# Side-chain changes in a minibinder against the GTPase Obg

The target was the OBG-type G domain of the GTPase Obg from *Moorella thermoacetica*.

Target sequence: ADVGLIGLPNAGKSTLLARISAARPKIADYPFTTLTPNLGVVRLEDGDSFVVADIPGLIAGAHQGAGLGLKFLRHIERTRVLVHVLDTSQPGEDVLAGWRTVNDELAHYNPELARRPQVVAANKMDIPGGEEKVAFLRERLGDSYRIFPISAATGEGVQELLYHVSGLLA

Starting binder sequence: NFEEEFDDLWEEFVDVIEDGGDRAALERLLRRLQRFYRRLKARYRSASGDERERIREMMKDVKVLIDVVIHRLRKQQ

Co-folded model of the target and the binder:
């Protein structure tokens, strides 16, 4: 993929992928494996496009899929930009701990991928209290990572995130 | 069947985009997508019920892929 979504389970990665894909996310490989990763194509209003994937899904598929793991691995290796989706409905210290955990796990899996440019999508802003969580995250992470408050459920903030990411691919 | 053929085209699309969108690869992909779209459209005219709805959704997805490929080809001219 061009862009990889990372984050804990239930952070909203699948909701975001479904919202931003211009065509339904498709299984990239043969139908005999149920662990084939989700891939989508994003179209921006200016007509530019890029491929987006659920990275944890690709890793799980590569690990558990018989005979087709190389295809999953290729999509992972081609990823150039990471979008780290965080559930801001959680207590701020838990959100930050989750961010560290995902990054540590990614670095153990593939150090080169873990060093790719990363932006933070502070998801679930439709739930009250998100602004305080974004402020907390900016205080702790904002010197190193651009943070985009979004709601994958409503679409708020998603367009700004996508244009920033598209700029990083150029 | 149509679903398998679409999955093959989707896989080719992803590969071509990830490889930077080589012009010859985009042109081959466009011809395959357009031929597939015409076959879907022909079947849509005779289909009914659940099959007709599945074809409609697939045509929407194929149209998106066609539009992406055309846009990339135009940017390269």
């Amino acid at each position: 993929a061009d862009v990889g979504l990372i984050g804990l389970p239930n952070a909203g990665k699948s909701t975001l992928l479904a919202r931003i894909s211009a065509a339904r996310p498709k299984i990239a490989d043969y139908p005999f494996t149920t662990l084939t990763p989700n891939l989508g194509v994003v179209r921006l209003e200016d007509g530019d496009s890029f491929v987006v994937a659920d990275i944890p899904g690709l890793i799980a598929g590569a690990h558990q899929g018989a005979g087709l793991g190389l295809k999953f691995l290729r999509h992972i290796e081609r990823t150039r930009v990471l979008v780290h989706v965080l559930d801001t409905s959680q207590p701020g210290e838990d959100v930050l701990a989750g961010w560290r955990t995902v990054n540590d796990e990614l670095a153990h899996y593939n150090p080169e991928l873990a060093r790719r440019p990363q932006v933070v999508a502070a998801n679930k802003m439709d739930i009250p209290g998100g602004e305080e969580k974004v402020a907390f995250l900016r205080e702790r992470l904002g010197d190193s990572y651009r943070i985009f408050p979004i709601s994958a459920a409503t679409g708020e903030g998603v367009q700004e995130l996508l244009y920033h990411v598209s700029g990083l691919l150029a | 069947n149509f679903e398998e053929e679409f999955d093959d085209l989707w896989e080719e699309f992803v590969d071509v985009i990830e490889d930077g969108g080589d012009r010859a690869a985009l042109e081959r992909l466009l011809r395959r997508l357009q031929r597939f779209y015409r076959r879907l459209k022909a079947r849509y005219r005779s289909a009914s019920g659940d099959e007709r709805e599945r074809i409609r959704e697939m045509m929407k997805d194929v149209k998106v892929l066609i539009d992406v490929v055309i846009h990339r080809l135009r940017k390269q001219q």

Every structure and outcome described here was predicted computationally, and none was measured in a laboratory.

## 1. W10F and E18T

In the binder's first helix, W10 lay against Obg K26, L39, G40 and V41, while E18 hydrogen-bonded to Obg H75 and the A1 backbone and formed a salt bridge with R78. The mutant was predicted to bind about as tightly as the starting design, which remained the reference, the best design so far. F10 contacted Obg P25, T36, L39 and V41, and the short, neutral T18 reached only A1. A gain at one position may have cancelled a loss at the other.

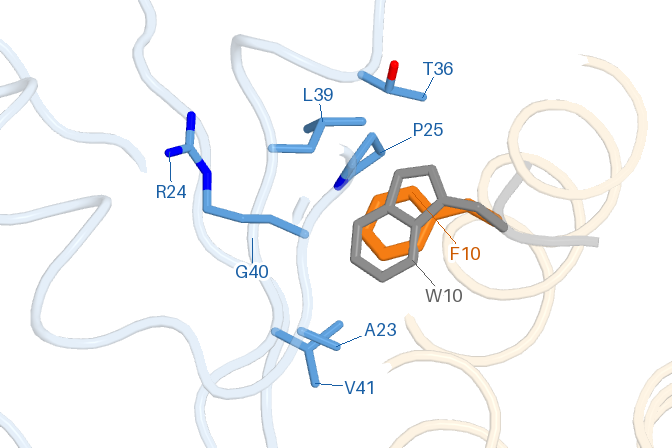
W10F beside Obg P25, T36, L39 and V41, with the old side chain gray, the new one orange and target residues blue. Throughout, dashed lines are the polar contacts of just the one model drawn; only those that persist from model to model count as bonds in the text.

## 2. D15Y and M58D

Binder D15, in helix 1, formed salt bridges with Obg K71, R74 and R78, whereas M58, in helix 3, only grazed Obg R24. This mutant was predicted to bind more weakly. Y15 rested against Obg R74, and D58 paired with R24. The new bridge probably could not repay the removal of an acid from a strongly basic patch.

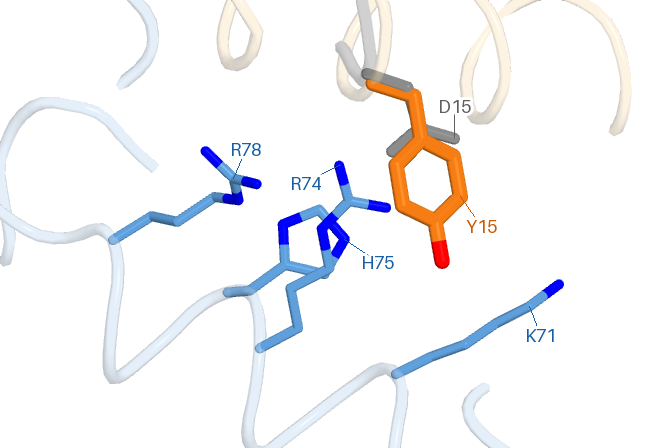
D15Y with Obg K71, R74, H75 and R78.

## 3. D19E

Binder D19, in helix 1, formed a salt bridge with Obg R78. With this acid lengthened by one methylene, the design was predicted to bind more weakly. E19 kept the bridge and binder H71 gained contact with Obg D48, so the contacts did not explain the loss.

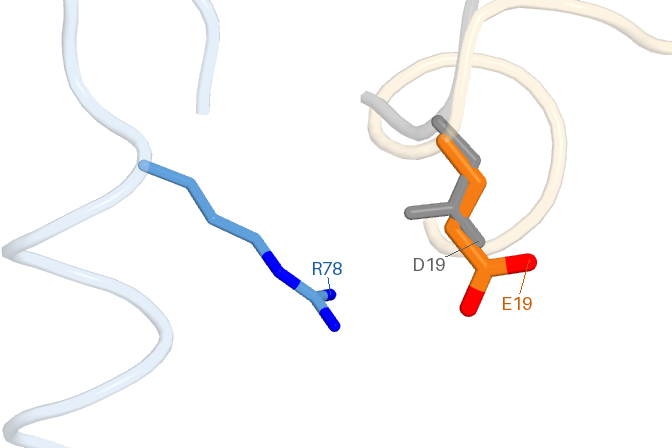
D19E beside Obg R78.

## 4. E18K

Binder E18 linked helix 1 to Obg A1, H75 and R78. The charge-reversed mutant was predicted to bind far more weakly and could not be placed reliably on the target. Lysine would replace the attraction to Obg R78 with repulsion, a likely cause of the drop.

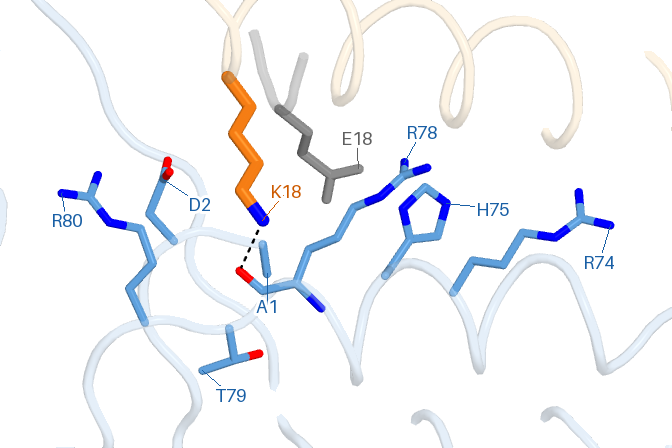
E18K among Obg A1, R74, H75 and R78.

## 5. I17E, D61V and K75E

In helix 1, I17 touched Obg V51. In helix 3, D61 contacted Obg A23 and bonded to R24, while K75 paired with Obg D48. Together the changes gave a design predicted to bind far more weakly, with no dependable arrangement of the complex. Charging a hydrophobic contact and removing salt bridges could each have contributed.

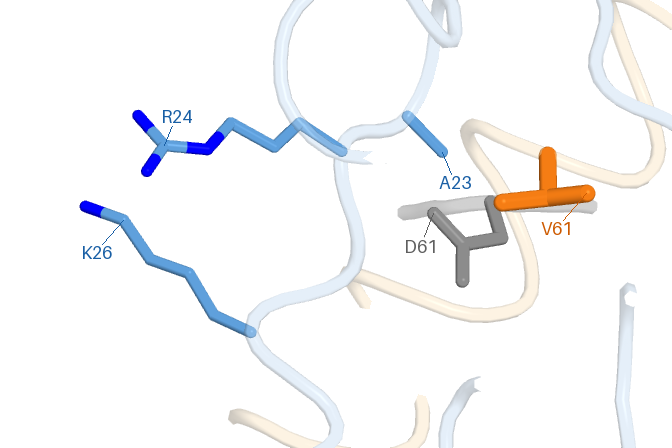
D61V near Obg A23, R24 and K26.

## 6. D7N and W10F

Binder D7 had no stable partner, and W10, a helical turn away, covered Obg K26 and L39 to V41. The mutant was predicted to bind more tightly and became the reference. N7 packed against Obg P25 and K26 and hydrogen-bonded to the K26 backbone. F10 retained the Obg strand contacts and reached loop residues A23 to P25, while binder E3 and D61 gained contact with Obg K26. The smaller ring and the hydrogen-donating amide may have fitted this loop better, although neither change was tested alone.

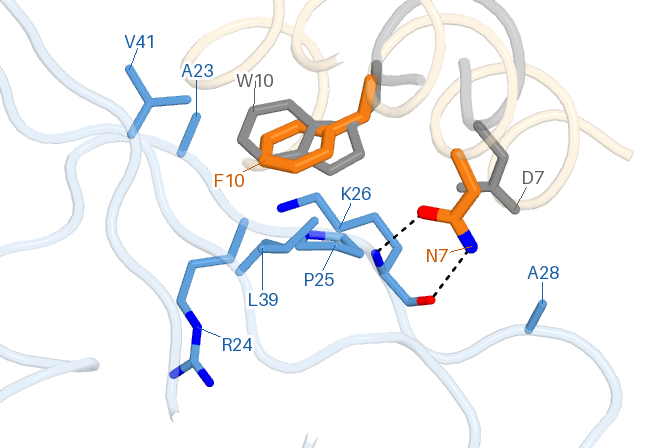
W10F and D7N with Obg A23 to K26, L39 and V41.

## 7. F6Q, R72N and K75Y

Binder F6, in helix 1, leaned on Obg K26. Near the end of helix 3, R72 hydrogen-bonded to Obg S49, and K75 paired with Obg D48. Compared with the new reference, this mutant was predicted to bind far more weakly. Q6 scarcely reached Obg K26, and neither N72 nor Y75 held a partner, suggesting that both helices had lost anchorage.

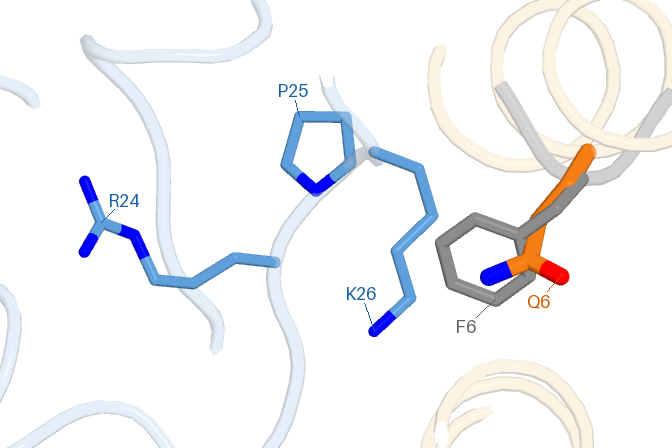
F6Q beside Obg R24, P25 and K26.

## 8. E11V, D61W and H71N

In helix 1, E11 only brushed Obg K71. In helix 3, D61 touched Obg A23 and now paired with K26, while H71 hydrogen-bonded to the Obg G47 backbone. The combination was predicted to bind far more weakly, and its position was too uncertain to assign contacts. Replacing the acid beside the basic loop with a bulky tryptophan was one plausible cause.

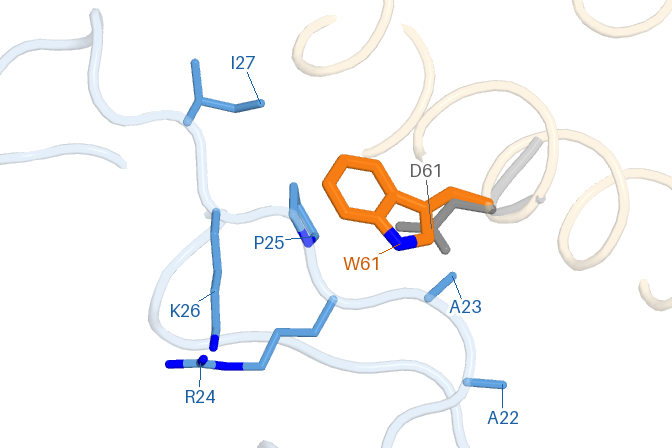
D61W with Obg residues A22 to I27.

## 9. N7I, D61Y and H71Y

Binder N7 and D61 engaged the backbone and charge of Obg K26, respectively, and binder H71 bonded to Obg G47. With all three replaced, the design was predicted to bind far more weakly. I7 touched Obg Y30, Y61 met A23 and R24, and Y71 met G47 and D48. Binder E3 and F6 also left Obg K26. The new packing apparently substituted poorly for specific polar bonds.

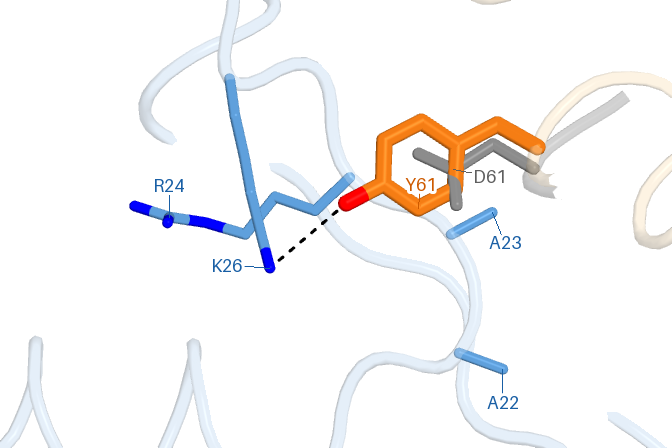
D61Y near Obg A22, A23, R24 and K26.

## 10. E18T and V68I

Binder E18 bonded to Obg A1, H75 and R78, and V68, in helix 3, sat against Obg R43 and S49. The mutant was predicted to bind more weakly. T18 again touched only Obg A1, I68 additionally reached Obg V41, and binder N7 lost its backbone partner's hydrogen bond. A cost from removing the acid would agree with mutant 1, where W10F may have masked it, but V68I could also have contributed.

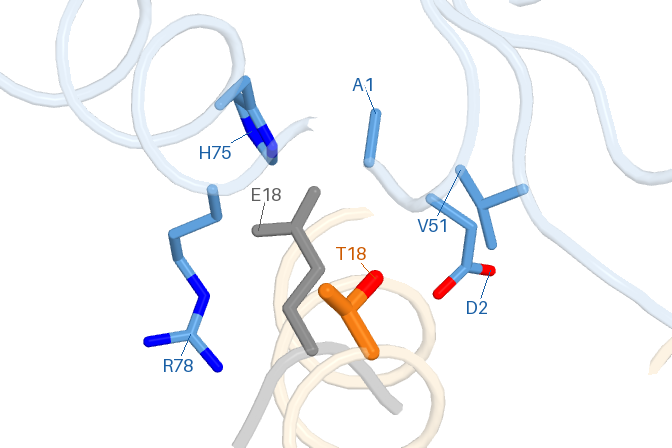
E18T with Obg A1, V51, H75 and R78.

## 11. E3L and F6V

Binder E3 and F6, early in helix 1, both touched Obg K26. Their replacement yielded a design predicted to bind more weakly. L3 contacted Obg K26 and A28, but V6 made no lasting contact and binder N7 stopped packing against K26. Valine was probably too short to stand in for the ring, though its effect was not isolated.

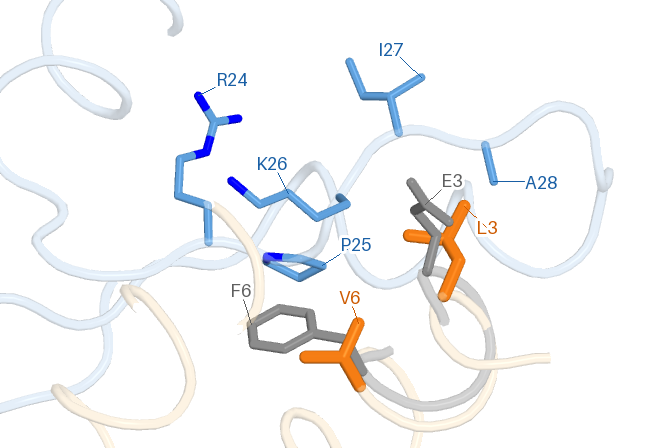
E3L and F6V beside Obg R24 to A28.

## 12. I17V

Binder I17 rested on V51 in an Obg strand. Shortened by one carbon at this position, the mutant was predicted to bind more tightly and was carried forward as the reference. V17 still touched Obg V51, while binder E18 exchanged its salt bridge to Obg R78 for a backbone hydrogen bond. The smaller residue may have let the helix settle better, but the contacts offered no clear explanation.

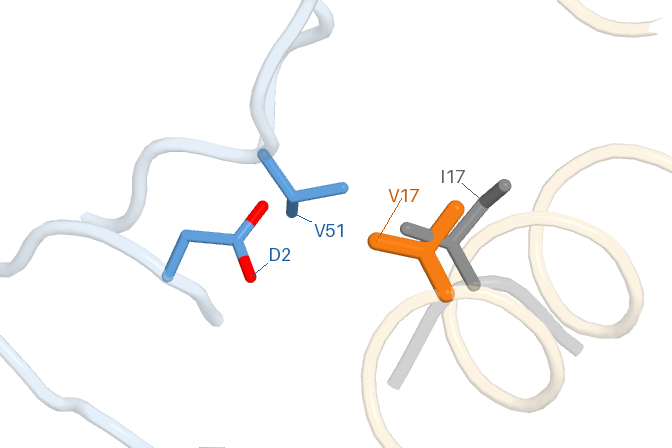
I17V with Obg D2 and V51.

## 13. F6Y, D19E and R32K

Binder F6 touched Obg K26, D19 paired with Obg R78, and R32, in helix 2, had no consistent target contact. This mutant was predicted to bind more tightly and replaced the reference. Y6 lay along Obg R24 to K26 and hydrogen-bonded to the R24 backbone. E19 kept its bridge to Obg R78, E18 regained its own, and K32 remained unengaged. Since D19E alone had been unfavorable earlier, the tyrosine hydroxyl was a plausible source of the gain, but no mutant isolated it.

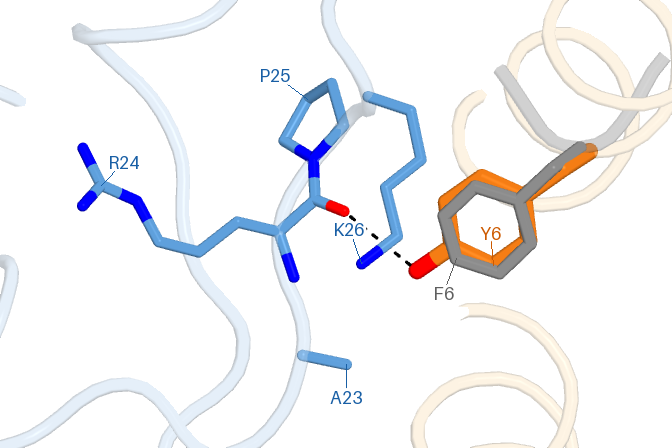
F6Y beside Obg A23, R24, P25 and K26.

## 14. D22N

D22 lay in a binder loop with no regular partner on the target. The mutant was predicted to bind about as tightly as the reference, and the change was not kept. N22 likewise found no partner, so the charge here probably mattered little.

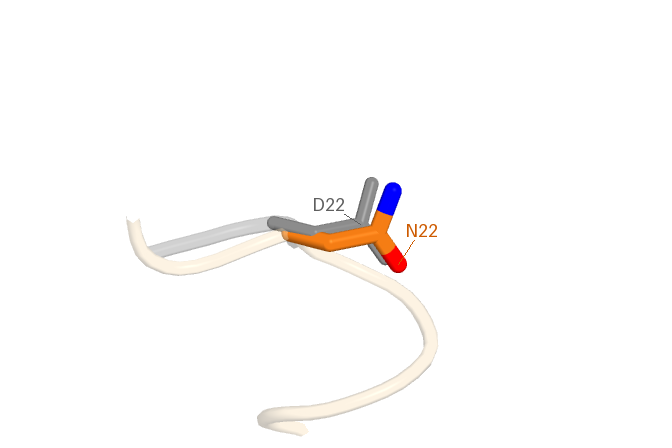
D22N, with no Obg residue near enough to be drawn.

## 15. F13L, E19Y and D61A

In helix 1, F13 covered Obg V41 and E19 paired with Obg R78, while D61 in helix 3 touched Obg A23 and paired with K26. The resulting design was predicted to bind far more weakly. L13 hardly reached Obg V41, Y19 merely packed against R78, and A61 touched A23 and P25. Binder Y6 also shifted its hydrogen bond from Obg R24 to A23. Lost salt bridges and thinner hydrophobic packing probably acted together.

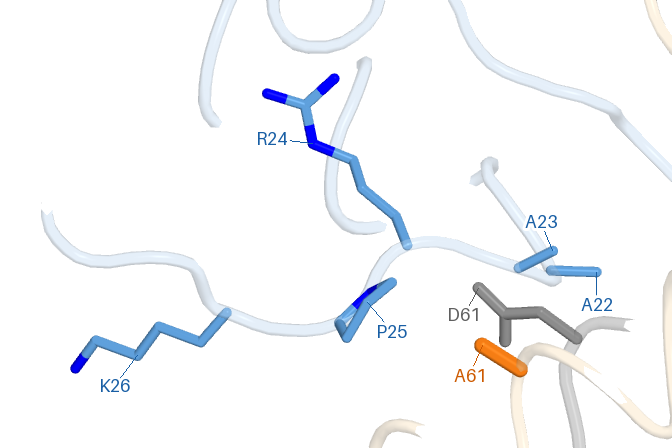
D61A with Obg A22 to K26.

## The final design and the preferences of Obg

The best design was mutant 13, which carried F6Y, D7N, W10F, I17V, D19E and R32K and was predicted to bind far more tightly than the starting design.

Final binder sequence: NFEEEYNDLFEEFVDVVEEGGDRAALERLLRKLQRFYRRLKARYRSASGDERERIREMMKDVKVLIDVVIHRLRKQQ

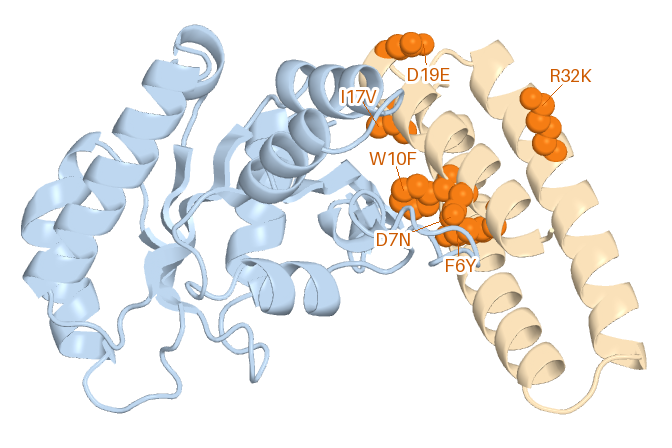
The final complex, with Obg pale blue, the binder pale orange and side chains that differ from the start as orange spheres.

The predictions favored a first helix that met the Obg A23 to K26 loop with a tyrosine at position 6 and an asparagine at 7, both bonding to its backbone. Phenylalanines at 10 and 13 and valines at 14 and 17 covered the hydrophobic Obg strand residues L39, V41 and V51. Acids at 15, 18 and 19 complemented Obg R78, with the clearest evidence at 18.

In helix 3, the favored design kept D61 beside Obg K26, D67 beside R43, compact hydrophobic residues at 64 and 68, and H71, R72 and K75 bonding to Obg G47 to S49. Every mutant that replaced D61 was predicted to bind far more weakly, although each carried other changes.

The predictions argued most directly against a positive charge at binder position 18. Combined changes also cautioned against losing the rings at 6 and 13, or trading salt bridges and hydrogen bonds for hydrophobic bulk.